The target is a carrier domain-containing protein from Eubacteriales.

Target sequence: MDIRLSIMKVLDEMGIYTTDINLKEDIDLTKYIADSIMFISFVVDLEEKLKIEIPDELLQVKNIVSLNGFANSIELLIK

Starting antibody Fv, numbered sequentially along each chain: VH: QVQLVESGGGVVQPGGSLRLSCAASGFTFSDYIMHWVRQVPGKGLEWVAIIRRKGGAQYYADSVQGRFTISRDNSKKTLFLRMNSLRAEDTAVYYCAKALGKSLYYGYWGQGTLVTVSS VL: DIQMTQSPSTLSASVGDRVTITCRASQGVSSKLAWYQQKPGKAPKLLIYKASNLQSGVPSRFSGSGSGTEFTLTITSLQPEDFATYYCQQTLSKLTFGQGTKVEIK

The predicted pose of the binder on its target:
Amino acid sequence: MDIRLSIMKVLDEMGIYTTDINLKEDIDLTKYIADSIMFISFVVDLEEKLKIEIPDELLQVKNIVSLNGFANSIELLIK
Amino acid sequence: QVQLVESGGGVVQPGGSLRLSCAASGFTFSDYIMHWVRQVPGKGLEWVAIIRRKGGAQYYADSVQGRFTISRDNSKKTLFLRMNSLRAEDTAVYYCAKALGKSLYYGYWGQGTLVTVSS
Amino acid sequence: DIQMTQSPSTLSASVGDRVTITCRASQGVSSKLAWYQQKPGKAPKLLIYKASNLQSGVPSRFSGSGSGTEFTLTITSLQPEDFATYYCQQTLSKLTFGQGTKVEIK
Repeated sequence: MDIRLSIMKVLDEMGIYTTDINLKEDIDLTKYIADSIMFISFVVDLEEKLKIEIPDELLQVKNIVSLNGFANSIELLIK
Repeated sequence: QVQLVESGGGVVQPGGSLRLSCAASGFTFSDYIMHWVRQVPGKGLEWVAIIRRKGGAQYYADSVQGRFTISRDNSKKTLFLRMNSLRAEDTAVYYCAKALGKSLYYGYWGQGTLVTVSS
Repeated sequence: DIQMTQSPSTLSASVGDRVTITCRASQGVSSKLAWYQQKPGKAPKLLIYKASNLQSGVPSRFSGSGSGTEFTLTITSLQPEDFATYYCQQTLSKLTFGQGTKVEIK
């Protein structure tokens, strides 16, 4: 559950069009987050929704080329 | 009370360098995203740079990318902006700004320090 | 890039007047919008965040509304200390500011 769904909800709340996304496949989030400020805006909203602080080491573009990979990394923080 | 005090502004020739400092007090400095924002005299505001709470992620406006470096020393409660390869269009008042909570809104601002780049 | 356009550029009003300033984004920014007040020789001061939330210590005569592309700052009973320039800023992408609205008190 449901870090991936939380990510998708944050994108939707930011007004990012995501209706084409098939969650059965891994997703490159850089296709939806257009620039570094949009990325930090997304991170801030996600931290608020999940009530966590994401370490700076996970906040590079390479860490969001895989939705599943990014979601797994966050899942480990919650434990 | 939140206090932000910028220093290090001055007059410099094009191609020169300056280092701005911002001394922070009245809050837990390491908990907040910090910003540099500038204002050309008589004109509008432009965001310059952001640094995350622990200093491991930094973001820059396109106009300064590759020339400016934001950094912070959380133990000394100080924010920095190193400005290299300065241009006439970098002339502005530079403000240090503290985020509101864990957001990107500029909750508190310093008094500003003037940087003048003139040949 | 998301461009922010304020109107009017300048307005004159009397103490006690209701003042409305509009900010338009070139594309939707959801509710990621702030309003700042700046007095001559001073740094900007945050008034409104997330389009409609009043910052602590800001008088209740200030309010913000809107979402998407159209936003409004309202002052319901203008006071002499409200003479200032007001800026909107979107915080979705690249943190762009409006060009400012100068409020002059008669």

All structures and binding changes here are computed predictions, not measurements.

## Round 1: H:59 and H:104

With H:Y59->F and H:L104->Y (H: marks the heavy chain, L: the light; target residues have no prefix), predicted affinity decreases sharply. In the parent, the best design so far, H:Y59 rests on S36 and I40, and H:L104 on I40, S41 and V44. The variant cannot be placed reliably, so crowding by the larger tyrosine is only a guess.

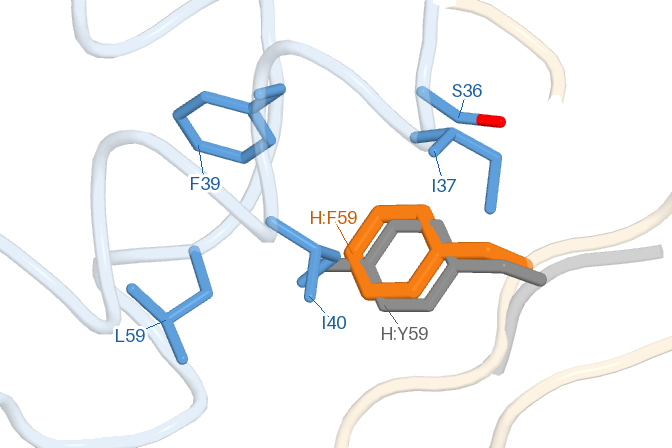
H:Y59->F near S36, I37 and I40, with the old side chain gray, the new one orange and target residues blue. Dashes in these pictures mark polar contacts in a single prediction; the text counts only contacts that most of the models share.

## Round 2: H:52 and H:53

H:R52->Y and H:R53->D leave predicted affinity about level, and the parent stays. In CDR-H2, tyrosine keeps H:R52's packing on I40 and L59 but loses its salt bridges to E47 and D56 and its hydrogen bond to the I54 backbone. H:D53 trades bridges to E47 and E53 for like charges near E53 and D56. A new bridge from H:K102 to E47 may partly compensate.

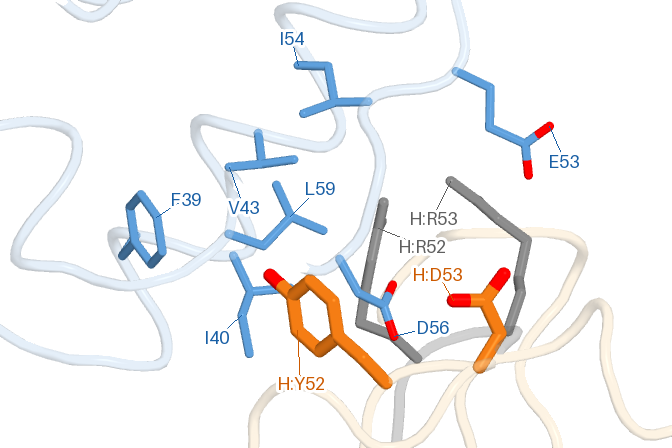
H:R52->Y and H:R53->D near I40, E53, D56 and L59.

## Round 3: H:50 and L:30

Predicted affinity decreases with H:I50->S and L:S30->T. H:50 hardly reaches the target in either form. In CDR-L1, threonine loses serine's hydrogen bond to the E13 backbone. The L:K32 bond to S41, the L:K50 bridge to E48 and H:L104's packing on V44 also disappear, suggesting a wider shift.

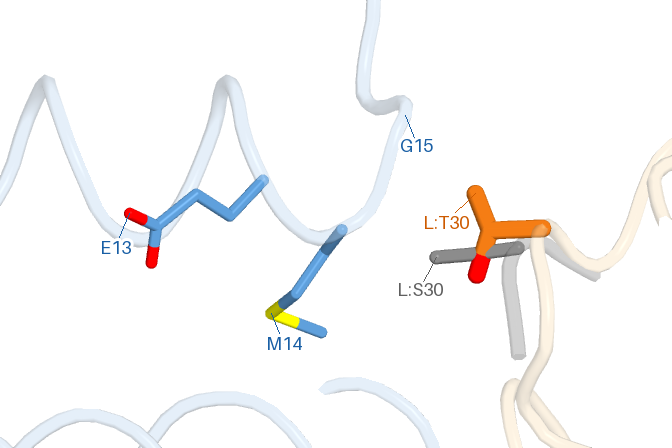
L:S30->T beside E13, M14 and G15.

## Round 4: H:53 and H:102

H:R53->Q with H:K102->P increases predicted affinity, making this the new parent. Glutamine still lies against E53 but gives up both salt bridges, while neighboring H:K54 now pairs with E53. In CDR-H3, proline only grazes V44, as lysine did. One possibility is that this acidic patch is served well enough by fewer positive charges.

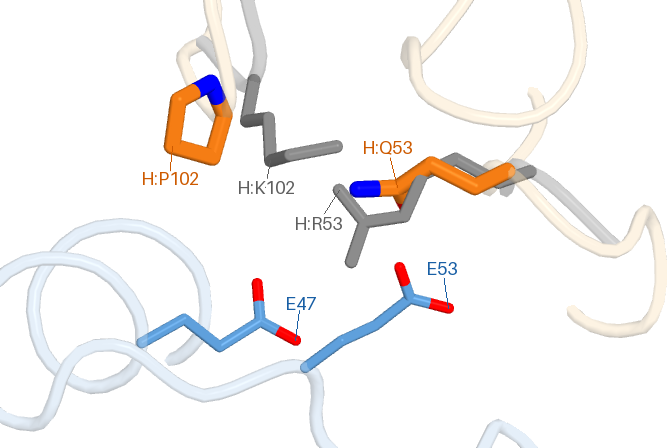
H:R53->Q and H:K102->P with E47 and E53.

## Round 5: L:30 and L:93

After L:S30->G and L:S93->Y, predicted affinity decreases. Glycine loses the bond to E13 and the contact with M14. In CDR-L3, tyrosine keeps a hydrogen bond to D35 and adds packing there, but L:L95 leaves I37 and L:K32 releases S41. The lost nonpolar contacts may outweigh the gain.

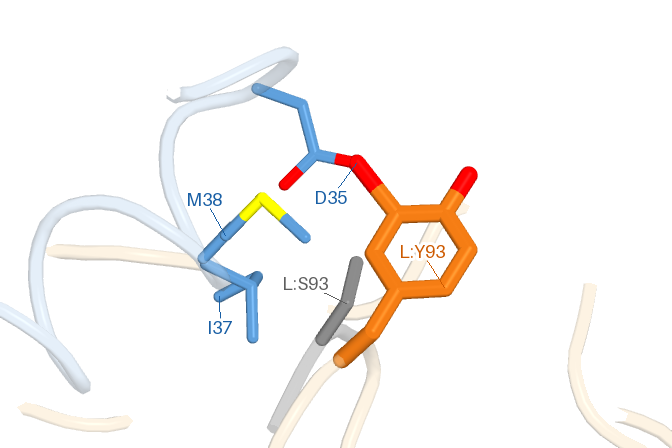
L:S93->Y near D35, I37 and M38.

## Round 6: H:102 and L:32

Combining H:P102->F and L:K32->V brings a large decrease in predicted affinity. Phenylalanine reaches E48, but short, uncharged valine cannot replace lysine's salt bridge to D45 or hydrogen bond to S41. H:L104 also loses I40. Removing the lysine is a plausible cause, though the pair does not isolate it.

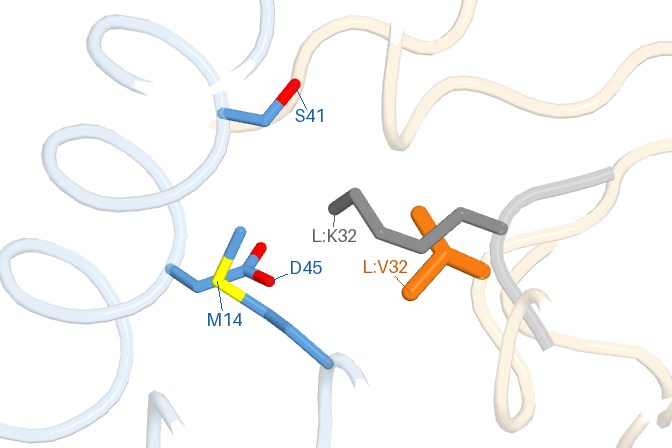
L:K32->V with M14, S41 and D45.

## Round 7: L:30 and L:94

Predicted affinity increases with L:S30->A and L:K94->Y, and both are carried forward. Alanine drops the E13 bond but, unlike glycine, stays against M14. Tyrosine retains lysine's packing on D35 and extends to I37. Broader coverage of this partly hydrophobic patch may explain the gain.

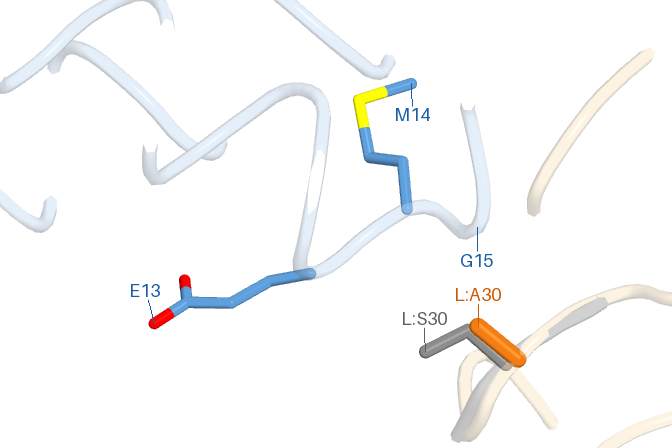
L:S30->A beside E13, M14 and G15.

## Round 8: H:54 and H:102

H:K54->R and H:P102->L make little difference to predicted affinity, so neither is kept. Arginine bridges to E53 just as lysine does, and leucine lies against E48, as proline does in the current parent. Similar contacts fit a similar outcome.

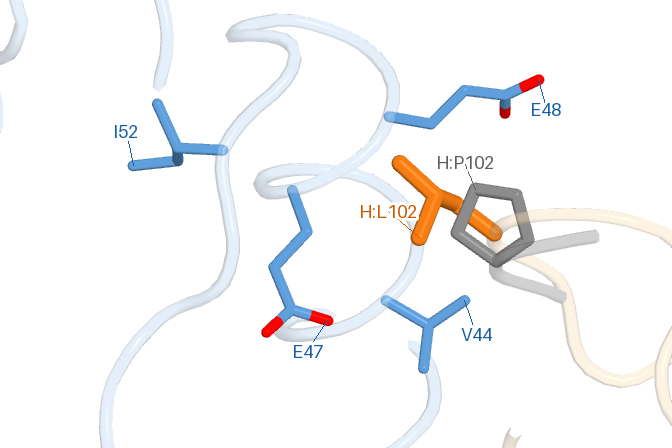
H:P102->L near V44, E47 and E48.

## Round 9: H:102 and H:106

The replacements H:P102->M and H:Y106->I increase predicted affinity and become part of the parent. Where proline touches only E48, methionine spans E47, E48 and K51, although the L:K50 bridge to E48 is lost. Its flexible chain probably suits the nonpolar stems of these charged residues. H:106 has no stable target contact before or after, but could contribute indirectly.

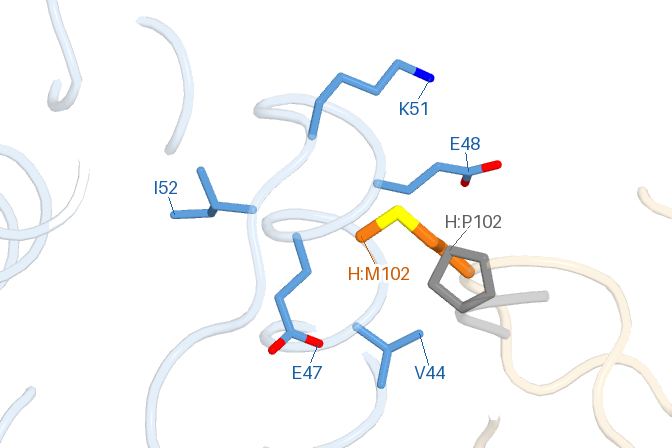
H:P102->M with E47, E48 and K51.

## Round 10: H:102 and L:30

With H:M102->A and L:A30->N, predicted affinity decreases. Alanine at H:102 merely brushes V44, losing all three of methionine's partners. Asparagine restores the bond to the E13 backbone but gives up M14. The hydrogen bond appears insufficient to repay the lost packing.

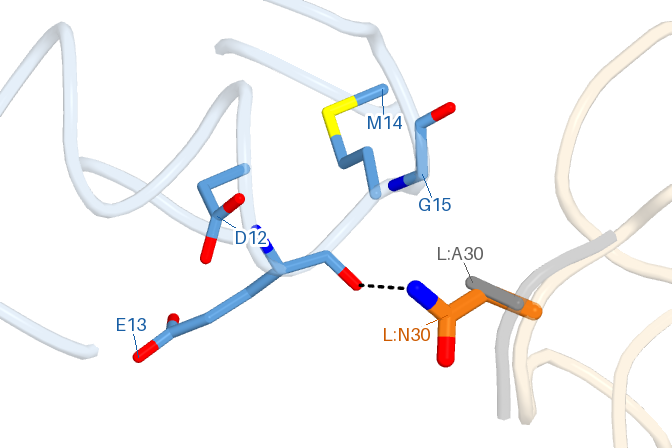
L:A30->N beside E13, M14 and G15.

## Round 11: H:56 and L:93

A decrease in predicted affinity follows H:G56->S and L:S93->V. H:S56 keeps glycine's backbone bond to D56 and adds another hydrogen bond and packing, and H:A57 also engages D56. Valine keeps M38 and adds I37 but cannot hydrogen-bond to D35, while L:L92 loses M38. These light-chain losses may outweigh the additions.

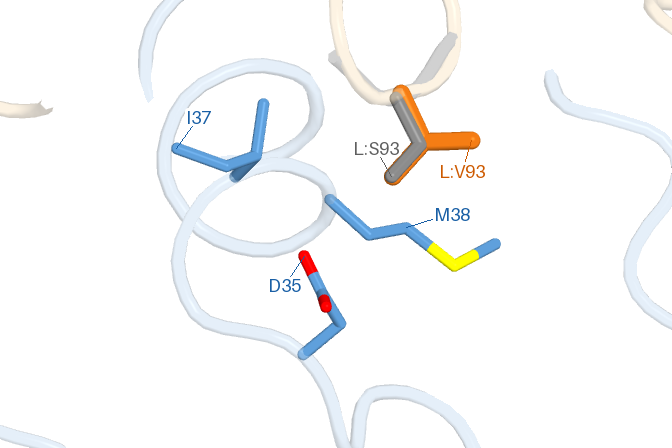
L:S93->V near D35, I37 and M38.

## Round 12: H:55 and H:102

H:G55->L together with H:M102->Y decreases predicted affinity. Tyrosine only skims V44 instead of covering E47, E48 and K51, so bulk alone does not seem to substitute for methionine. Leucine, like glycine, scarcely meets D56, yet H:G56 loses its bond to D56 and H:R52 its packing there, hinting at a disturbed loop.

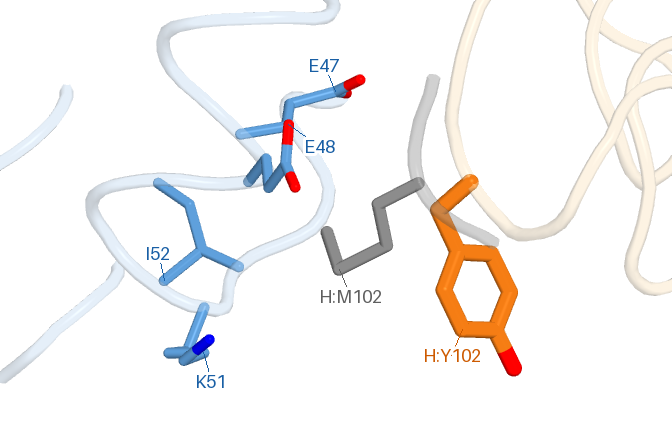
H:M102->Y with E47, E48 and K51.

## Round 13: H:56 and L:94

Predicted affinity is essentially unchanged by H:G56->S and L:Y94->F, and the parent is retained. Phenylalanine covers D35 and I37 as tyrosine does, suggesting the hydroxyl is dispensable. H:S56 again adds contacts with D56, without evident benefit. Its apparent neutrality here points toward L:S93->V as the cost in round 11.

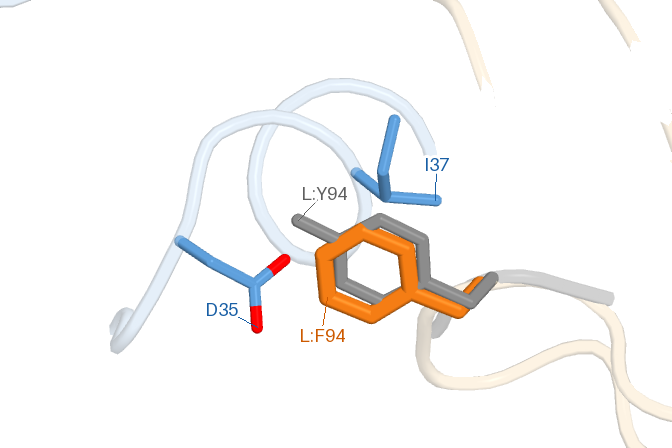
L:Y94->F beside D35 and I37.

## Round 14: H:52 and L:93

H:R52->E and L:S93->R decrease predicted affinity steeply. No trustworthy complex emerges, so explanations rest on the parent. Glutamate would face E47 and D56, arginine's salt-bridge partners, and probably repel them. A long arginine might also crowd the spot where L:S93 meets D35 and M38.

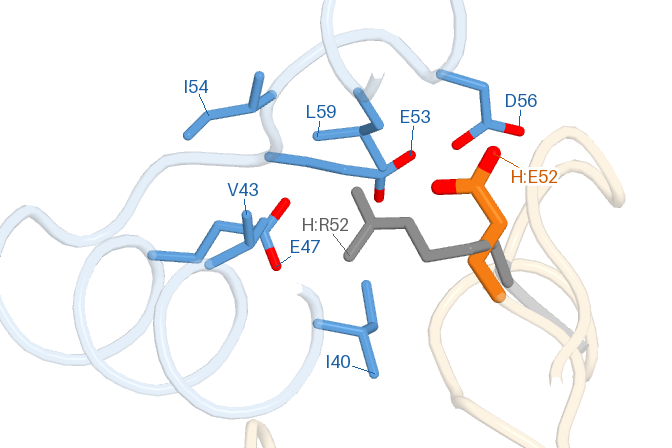
H:R52->E, laid onto the parent's pose, near E47, I54, D56 and L59.

## Round 15: H:55 and L:91

For H:G55->A and L:T91->G, predicted affinity decreases. H:55 remains marginal to D56, and L:91 keeps its backbone bond to S41, so their own contacts do not explain the result. Nearby, H:A57 gains a bond to D56, but H:R52 loses packing on D56 and L:S93 on M38, perhaps through altered loop shapes.

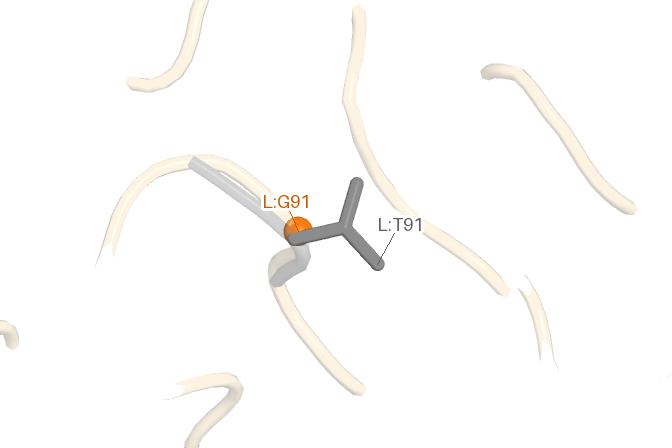
L:T91->G, with no target residue close enough to be drawn.

The best design comes from round 9 and carries H:R53->Q, H:K102->M, H:Y106->I, L:S30->A and L:K94->Y. Its interface is modelled with confidence, and its predicted affinity is far above the starting design's.

Final sequence: VH: QVQLVESGGGVVQPGGSLRLSCAASGFTFSDYIMHWVRQVPGKGLEWVAIIRQKGGAQYYADSVQGRFTISRDNSKKTLFLRMNSLRAEDTAVYYCAKALGMSLYIGYWGQGTLVTVSS VL: DIQMTQSPSTLSASVGDRVTITCRASQGVASKLAWYQQKPGKAPKLLIYKASNLQSGVPSRFSGSGSGTEFTLTITSLQPEDFATYYCQQTLSYLTFGQGTKVEIK

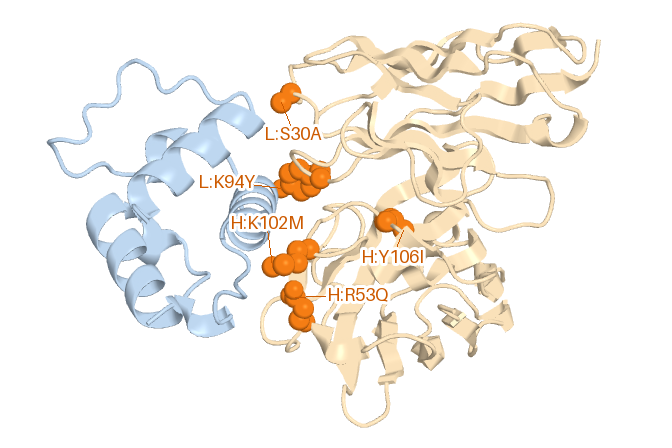
The whole final complex, with the target pale blue, the binder pale orange and side chains that differ from the start as orange spheres.

The predictions favor nonpolar packing bordered by selected charges, although paired replacements leave individual contributions uncertain. H:Y59 and H:L104 cover I37, I40, S41 and V44, while L:L92 covers M14 and M38. Around this core, the preferred residues are a flexible methionine at H:102 along E47, E48 and K51, a small alanine at L:30 against M14, an aromatic ring at L:94 over D35 and I37, and a small hydrogen-bond donor at L:93 for D35.

Positive side chains meet the acidic rim: L:K32 at D45, lysine or arginine at H:54 for E53, and H:R52 at E47 and D56, though a variant with tyrosine at H:52 holds level. H:53 needs no charge. The predictions argue against glutamate at H:52, removing L:K32, changing H:Y59 and H:L104 together, enlarging H:G55, and trading packing for an extra hydrogen bond.